Nanobody substitutions against a YlxR domain-containing protein

The target is a YlxR domain-containing protein from the Terrabacteria group.

Target sequence: MSPKHVPLRKCIGCQTMKAKRDLIRIVATPDGAIRIDPTGKAAGRGAYLCPTVACFELALKRKALERALKRPVPAEIWDSVKRQLEGTAHG

Starting nanobody, numbered sequentially along the chain: QLQLVESGGGLVQAGGSMRLSCAASRNDDIFGMGWHRQAPGKQRELVAKIVYTFPIYADSVKGRFTISRDNTKNTVYLQMNSLKVEDTAVYYCAAFDTETLRTYWGQGTQVTVSS

In silico complex, binder last:
């Protein structure tokens, strides 16, 4: 086994383990807000997604992000992230 | 507010290379950074952006342009190789701020490719 340890997280879209640094973290902060967490340092319950439209659409269809965060996710957050990811799946 | 400062740009011969840089005034809450371009009389279009470690390219530039990000300097670079006259445009840096959920734009830098 390699002595290196790479932190892995499961993408809630495709359910595949990926390197944490390659995944988008979305967090429910202790005050109840839902935020995109680019640094990975925000306190709160987090969920991870591949940075692709395909994985984002799977998570949206299944309401997986809301279940993982145990909070409603504002449509504004979904719309903003989707716009930033357009082009990743030749969409 | 978030401020973006582009550098690079100028005149280059077709087939040549050029590197653009864009520095952001802060590094937290920035989700993705990249480049759009606008030729005279045309709509602004995505050229390349980088979200975390994942680059996204317009089909017209794939294989010729490379986007990269320096995490320590909060700077994104666009390496443009095998330039064509069709690449002539004003290139704008863009960054998405997760705090405001808004895209912020630089002032633009002219790239002119002569044949």
């Amino acid at each position: 086994m390699s002595p290196k340890h790479v932190p892995l997280r499961k993408c809630i879209g495709c359910q595949t383990m990926k390197a944490k640094r390659d995944l988008i973290r979305i967090v429910a902060t202790p005050d109840g807000a839902i935020r995109i967490d680019p640094t990975g340092k925000a306190a709160g319950r987090g969920a991870y997604l591949c940075p692709t439209v395909a994985c984002f659409e799977l998570a949206l269809k299944r309401k997986a992000l809301e279940r993982a965060l145990k909070r409603p996710v504002p449509a504004e957050i979904w719309d903003s992230v989707k716009r930033q990811l357009e082009g990743t799946a030749h969409g | 507010q978030l401020q973006l400062v582009e550098s690079g740009g100028g005149l280059v011969q077709a087939g040549g290379s050029m590197r653009l840089s864009c520095a952001a005034s802060r590094n937290d809450d920035i989700f993705g950074m990249g480049w759009h371009r606008q030729a005279p009389g045309k709509q602004r279009e995505l050229v390349a952006k980088i979200v975390y470690t994942f680059p996204i390219y317009a089909d017209s530039v794939k294989g010729r342009f490379t986007i990269s990000r320096d995490n320590t300097k909060n700077t994104v670079y666009l390496q443009m190789n095998s330039l064509k006259v069709e690449d002539t445009a004003v290139y704008y840096c863009a960054a998405f701020d997760t705090e405001t959920l808004r895209t912020y734009w630089g002032q633009g830098t002219q790239v002119t490719v002569s044949s």

All structures and binding outcomes here are predictions, with no measurements behind them.

Step 1. Changing the binder's Phe31 to Tyr, in CDR1, is predicted to impair binding severely. The Phe ring rests against target Ile24, Ile36 and Gln84, whereas the variant cannot be placed reliably on the target. Tyr adds only a hydroxyl, so this largely hydrophobic patch probably has little tolerance for extra length or a buried polar group.

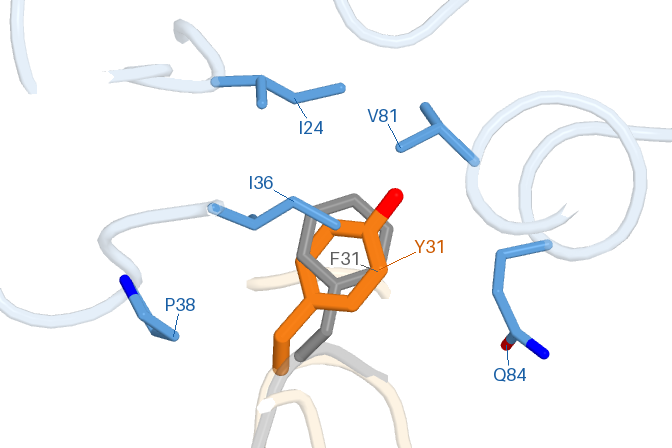
Phe31 to Tyr, overlaid on the earlier pose, with the old side chain gray, the new one orange, and target Ile24, Ile36, Pro38, Val81 and Gln84 blue. Each close-up shows one of several predicted models, with close polar atoms joined by dashes; a bond that most other predictions lack is treated as absent in the text.

Step 2. In CDR2, Phe54 to Leu is predicted to be neutral. Both side chains lie against target Pro51, which suggests that this contact does not require an aromatic ring. The starting design remains the current lead.

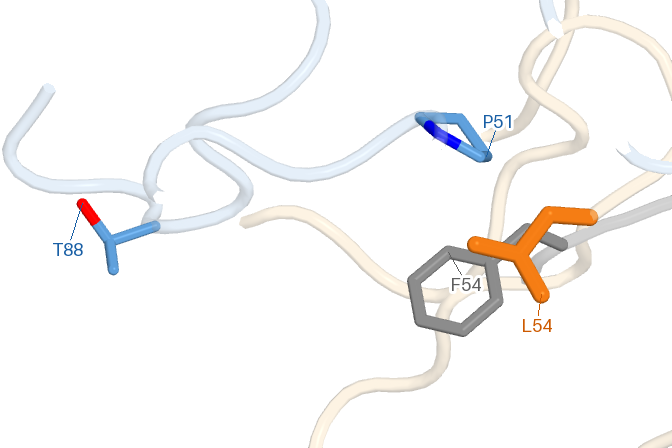
Phe54 to Leu beside target Pro51 and Thr88.

Step 3. Phe96 to His, in CDR3, is expected to make little difference and is not kept. His preserves the packing against target Ser80 and Gln84 and adds a hydrogen bond to that serine, while a few contacts shift elsewhere. The new bond may only repay the cost of taking a polar ring out of water.

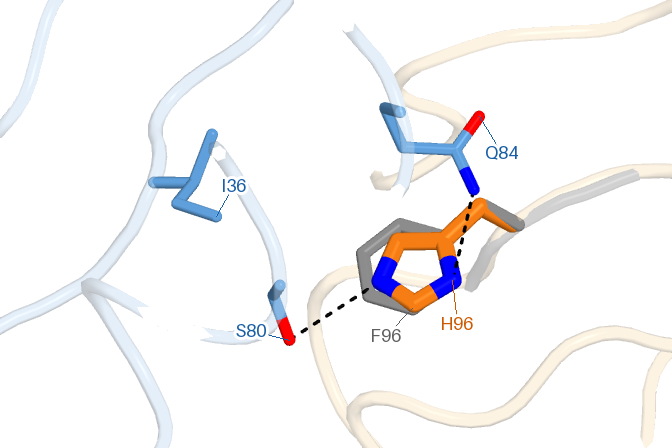
Phe96 to His with target Ile36, Ser80 and Gln84.

Step 4. With Phe31 to Ala, the nanobody is expected to be a much weaker binder. No dependable binding mode emerges. A methyl group can hardly cover target Ile24, Ile36 and Gln84 as the ring does, so lost hydrophobic packing is the likely cause.

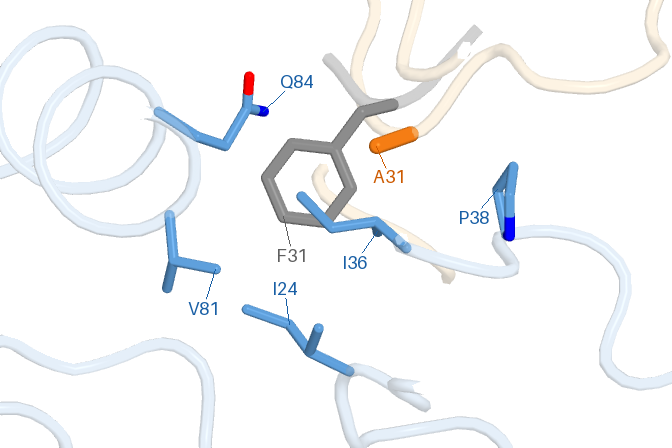
Phe31 to Ala facing target Ile24, Ile36 and Gln84.

Step 5. The CDR2 substitution Lys49 to Gly is predicted to be strongly deleterious. In the current lead, Lys hydrogen-bonds to the backbone of target Arg83 and Gln84; without it, the arrangement of the complex is uncertain. Gly has no side chain to reach those carbonyls and may also loosen the binder's own backbone.

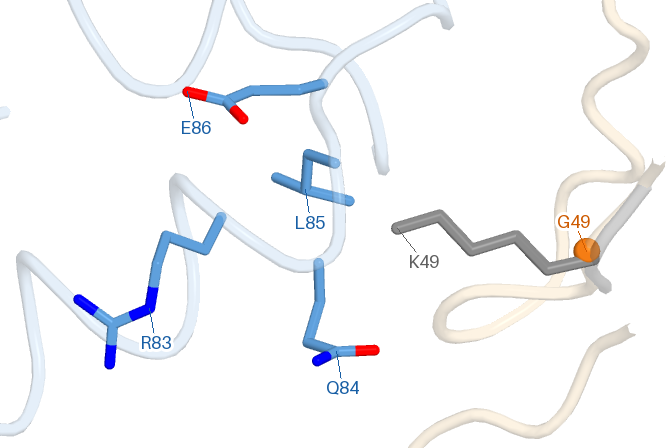
Lys49 to Gly, superimposed on the earlier pose, near target Arg83, Gln84, Leu85 and Glu86.

Step 6. Phe54 to Glu is expected to hurt. The ring that covers target Pro51 is gone, and the variant finds no convincing fit. Since Leu is tolerated here, the trouble is more plausibly a negative charge beside the proline than the loss of aromaticity.

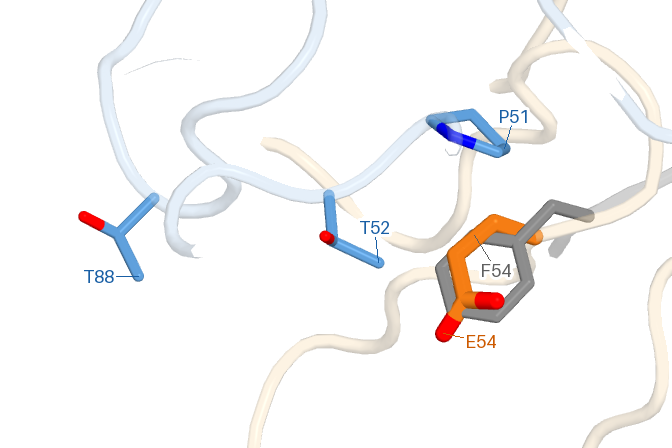
Phe54 to Glu next to target Pro51, Thr52 and Thr88.

Step 7. Made together, Tyr52 to Trp in CDR2 and Phe96 to Trp in CDR3 are predicted to impair binding. Tyr52 contacts target Leu23 and Ile24 and hydrogen-bonds to the backbone of target Asp37, while Phe96 meets target Ser80 and Gln84. The variant's contacts are too uncertain to interpret. Either indole could be too bulky, but their effects cannot be separated.

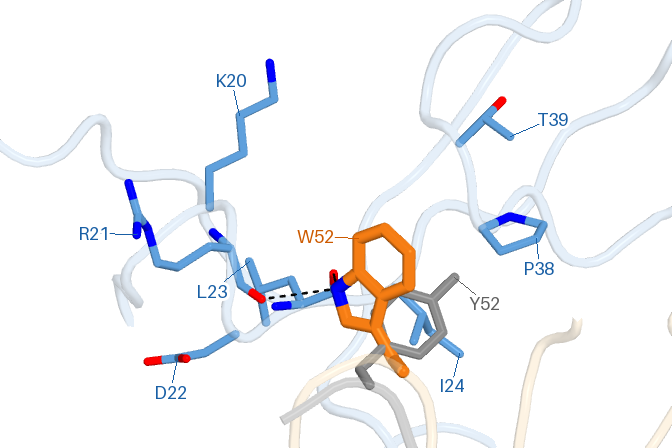
Tyr52 to Trp among target Asp22, Leu23, Ile24 and Pro38.

Step 8. Pairing Asp29 to Glu with Phe31 to His, both in CDR1, is expected to hurt badly. Asp29 only grazes target Pro38, whereas Phe31 sits on target Ile24 and Ile36, and the double variant has no trustworthy placement. A polar His on that patch is the likelier culprit, in line with step 1, though neither substitution is tested alone.

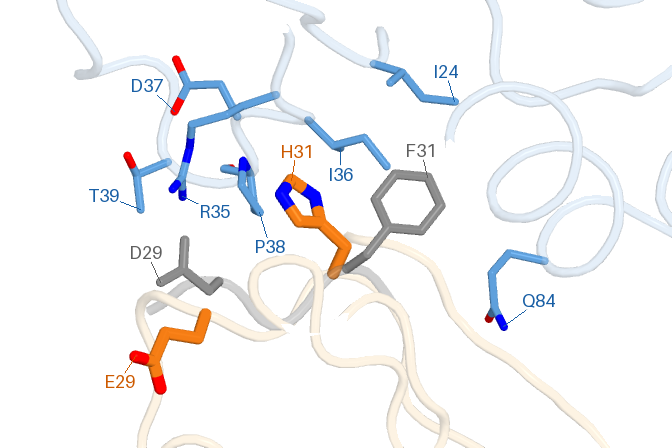
Asp29 to Glu and Phe31 to His, overlaid on the earlier pose, with target Ile24, Ile36, Pro38 and Gln84.

Step 9. Phe96 to Tyr gives what is expected to be a weaker binder. The packing on target Ser80 and Gln84 gives way to a poorly defined complex. His is tolerated at this position, so polarity alone is an unlikely explanation; the added hydroxyl may simply reach too far.

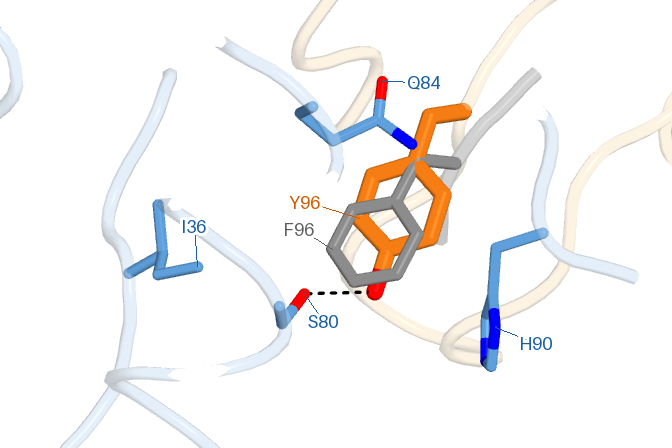
Phe96 to Tyr alongside target Ile36, Ser80, Gln84 and His90.

Step 10. The combination of Phe54 to Ser in CDR2 and Leu101 to Glu in CDR3 is predicted to be highly deleterious. It removes hydrophobic side chains from target Pro51 and from target Glu76 and Ile77, respectively, and leaves no credible docking. Repulsion between the new Glu and target Glu76 is plausible, but the small Ser could contribute too.

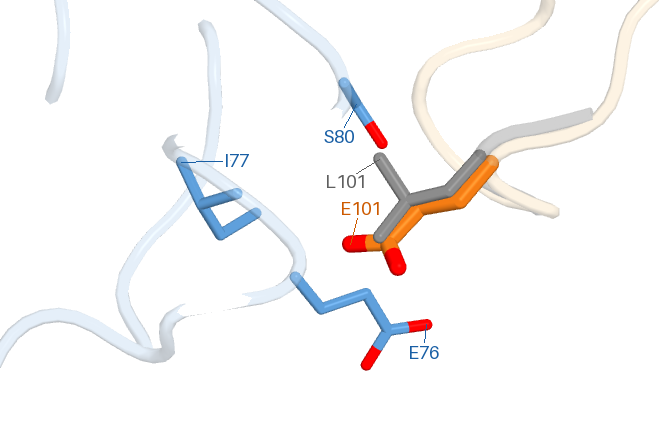
Leu101 to Glu, superimposed on the earlier pose, against target Glu76, Ile77 and Ser80.

Step 11. Thr53 to Arg, in CDR2, is expected to leave binding about the same. Thr hydrogen-bonds to target Asp22, while Arg instead lies along target Arg21 and bonds to its backbone. This looks like an even trade, and the starting design is still the current lead.

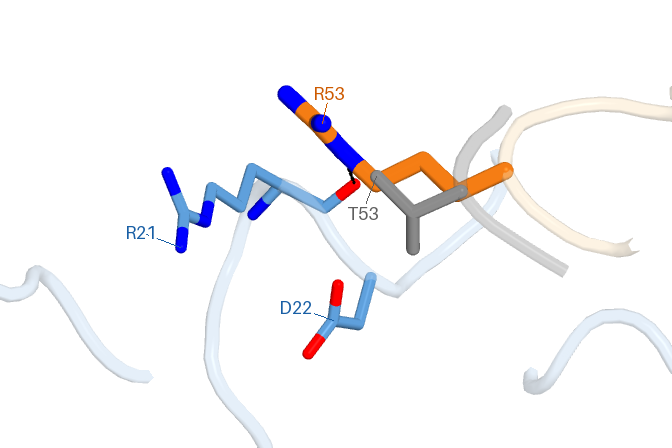
Thr53 to Arg with target Arg21 and Asp22.

Step 12. Phe31 to Leu together with Phe54 to Asn is predicted to improve binding, and the pair becomes the current lead. Leu keeps the contacts with target Ile24, Ile36 and Gln84. Asn stays against target Pro51 and adds a hydrogen bond to its backbone, which the carboxylate tried in step 6 could not donate. Among other shifts, binder Lys49 gains a bond to the backbone of target Glu86, and binder Ile56 loses touch with target Thr88. A better aliphatic fit, the new bonds or both may be responsible, so neither substitution gets sole credit.

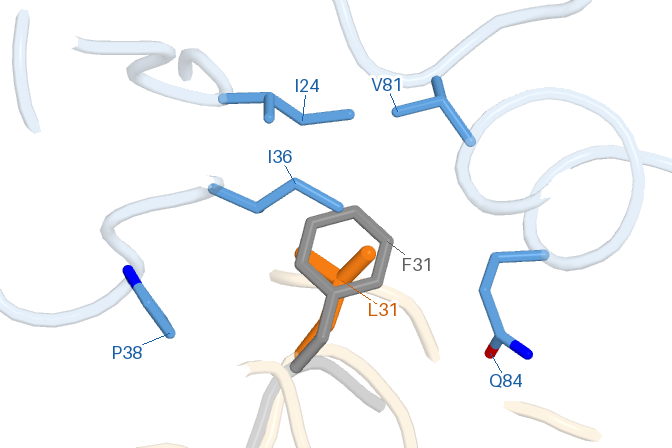
Phe31 to Leu amid target Ile24, Ile36, Val81 and Gln84.

Step 13. Adding Tyr52 to Leu yields what is expected to be a much stronger binder, which takes over as the current lead. Leu retains the packing on target Leu23 and Ile24 but drops Tyr's contact with target Asp22, and binder Trp105 loses its contact with target Gly91. A compact aliphatic side chain may suit this hydrophobic stretch better, but the contacts do not explain so large a gain.

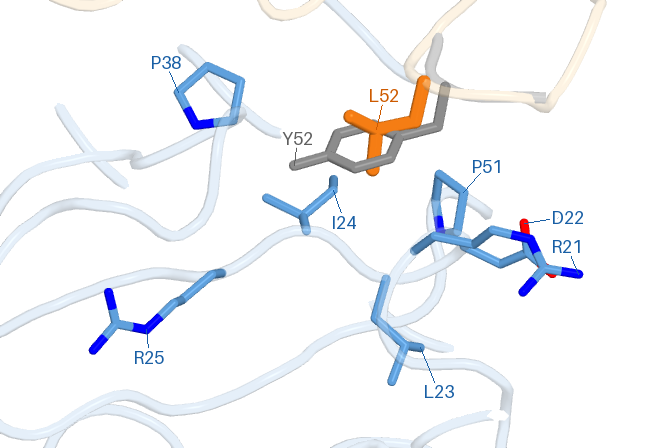
Tyr52 to Leu beside target Asp22, Leu23 and Ile24.

Step 14. In CDR1, Gly32 to Thr is predicted to be beneficial and is carried forward. Gly scarcely reaches target Gln84, whereas Thr hydrogen-bonds to it. This gives a polar partner to a helix residue already flanked by binder Leu31 and Phe96, and replacing Gly may also steady the loop. Binder Leu52 now touches target Asp22 as well.

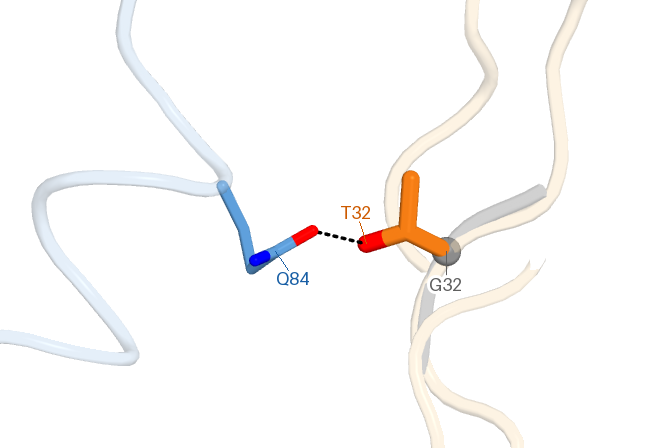
Gly32 to Thr with target Gln84.

Step 15. Asp29 to His in CDR1 plus Val51 to Ile in CDR2 is predicted to be neutral, so the current lead stands. His, like Asp, only brushes target Pro38. Ile keeps Val's contacts with target Pro51, Gln84 and Leu85 and adds target Ile24. Meanwhile, binder Leu52 trades target Asp22 for Pro38 and binder Ile56 loses target Leu85, so the gains and losses may cancel.

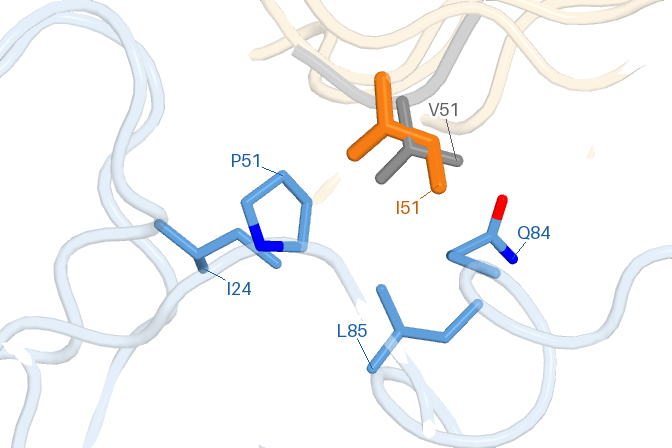
Val51 to Ile among target Ile24, Pro51, Gln84 and Leu85.

Step 16. Asp29 to Tyr is expected neither to help nor to hurt, and is not adopted. Asp skims target Pro38 and Thr39, while Tyr makes fuller contact with that threonine. The position probably lies too near the rim for the extra packing to matter.

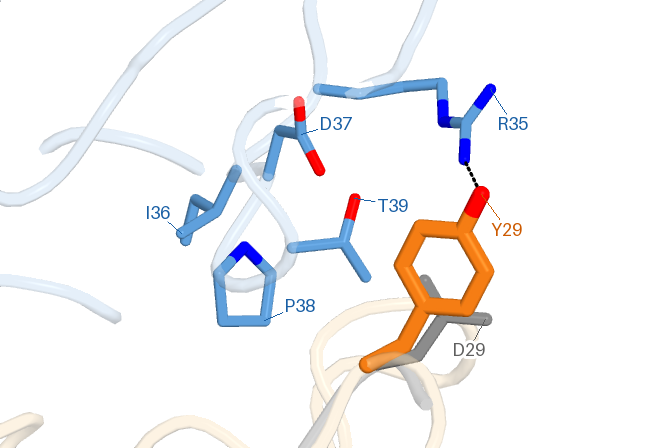
Asp29 to Tyr near target Asp37, Pro38 and Thr39.

The best design overall is the one from step 14, carrying Phe31 to Leu, Gly32 to Thr, Tyr52 to Leu and Phe54 to Asn. It is predicted to be a much stronger binder than the start, and its interface is modelled with confidence.

Final sequence: QLQLVESGGGLVQAGGSMRLSCAASRNDDILTMGWHRQAPGKQRELVAKIVLTNPIYADSVKGRFTISRDNTKNTVYLQMNSLKVEDTAVYYCAAFDTETLRTYWGQGTQVTVSS

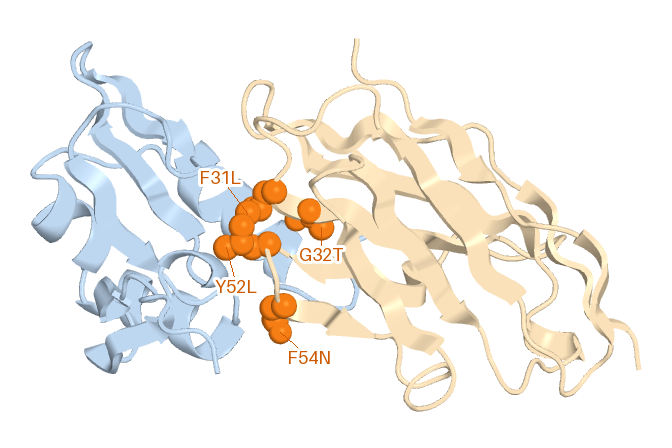
The whole final complex, with the target pale blue, the binder pale orange and the side chains that differ from the start as orange spheres.

Against this target, the predictions favor medium-sized aliphatic side chains around target Ile24, with Leu at binder positions 31 and 52 and Val or possibly Ile at 51. Around that core they favor well-placed hydrogen bonds: binder Lys49 to the backbone of target Arg83, Gln84 and Glu86, and binder Thr32 to target Gln84. Binder Asn54 adds one to the backbone of target Pro51, although its benefit is seen only jointly with Leu31. In CDR3, Phe or His at 96 suits the target helix at Ser80 and Gln84, and binder Leu101 is best left in place beside target Glu76.

The predictions disfavor Ala or a polar ring at binder position 31, loss of the Lys49 side chain, Glu at 54 and Tyr at 96. Trp at 52 or 96, Ser at 54 and Glu at 101 are also suspect, though each appears only in a pair. The changes tried at binder positions 29 and 53 offer no predicted gain, even where they add a contact.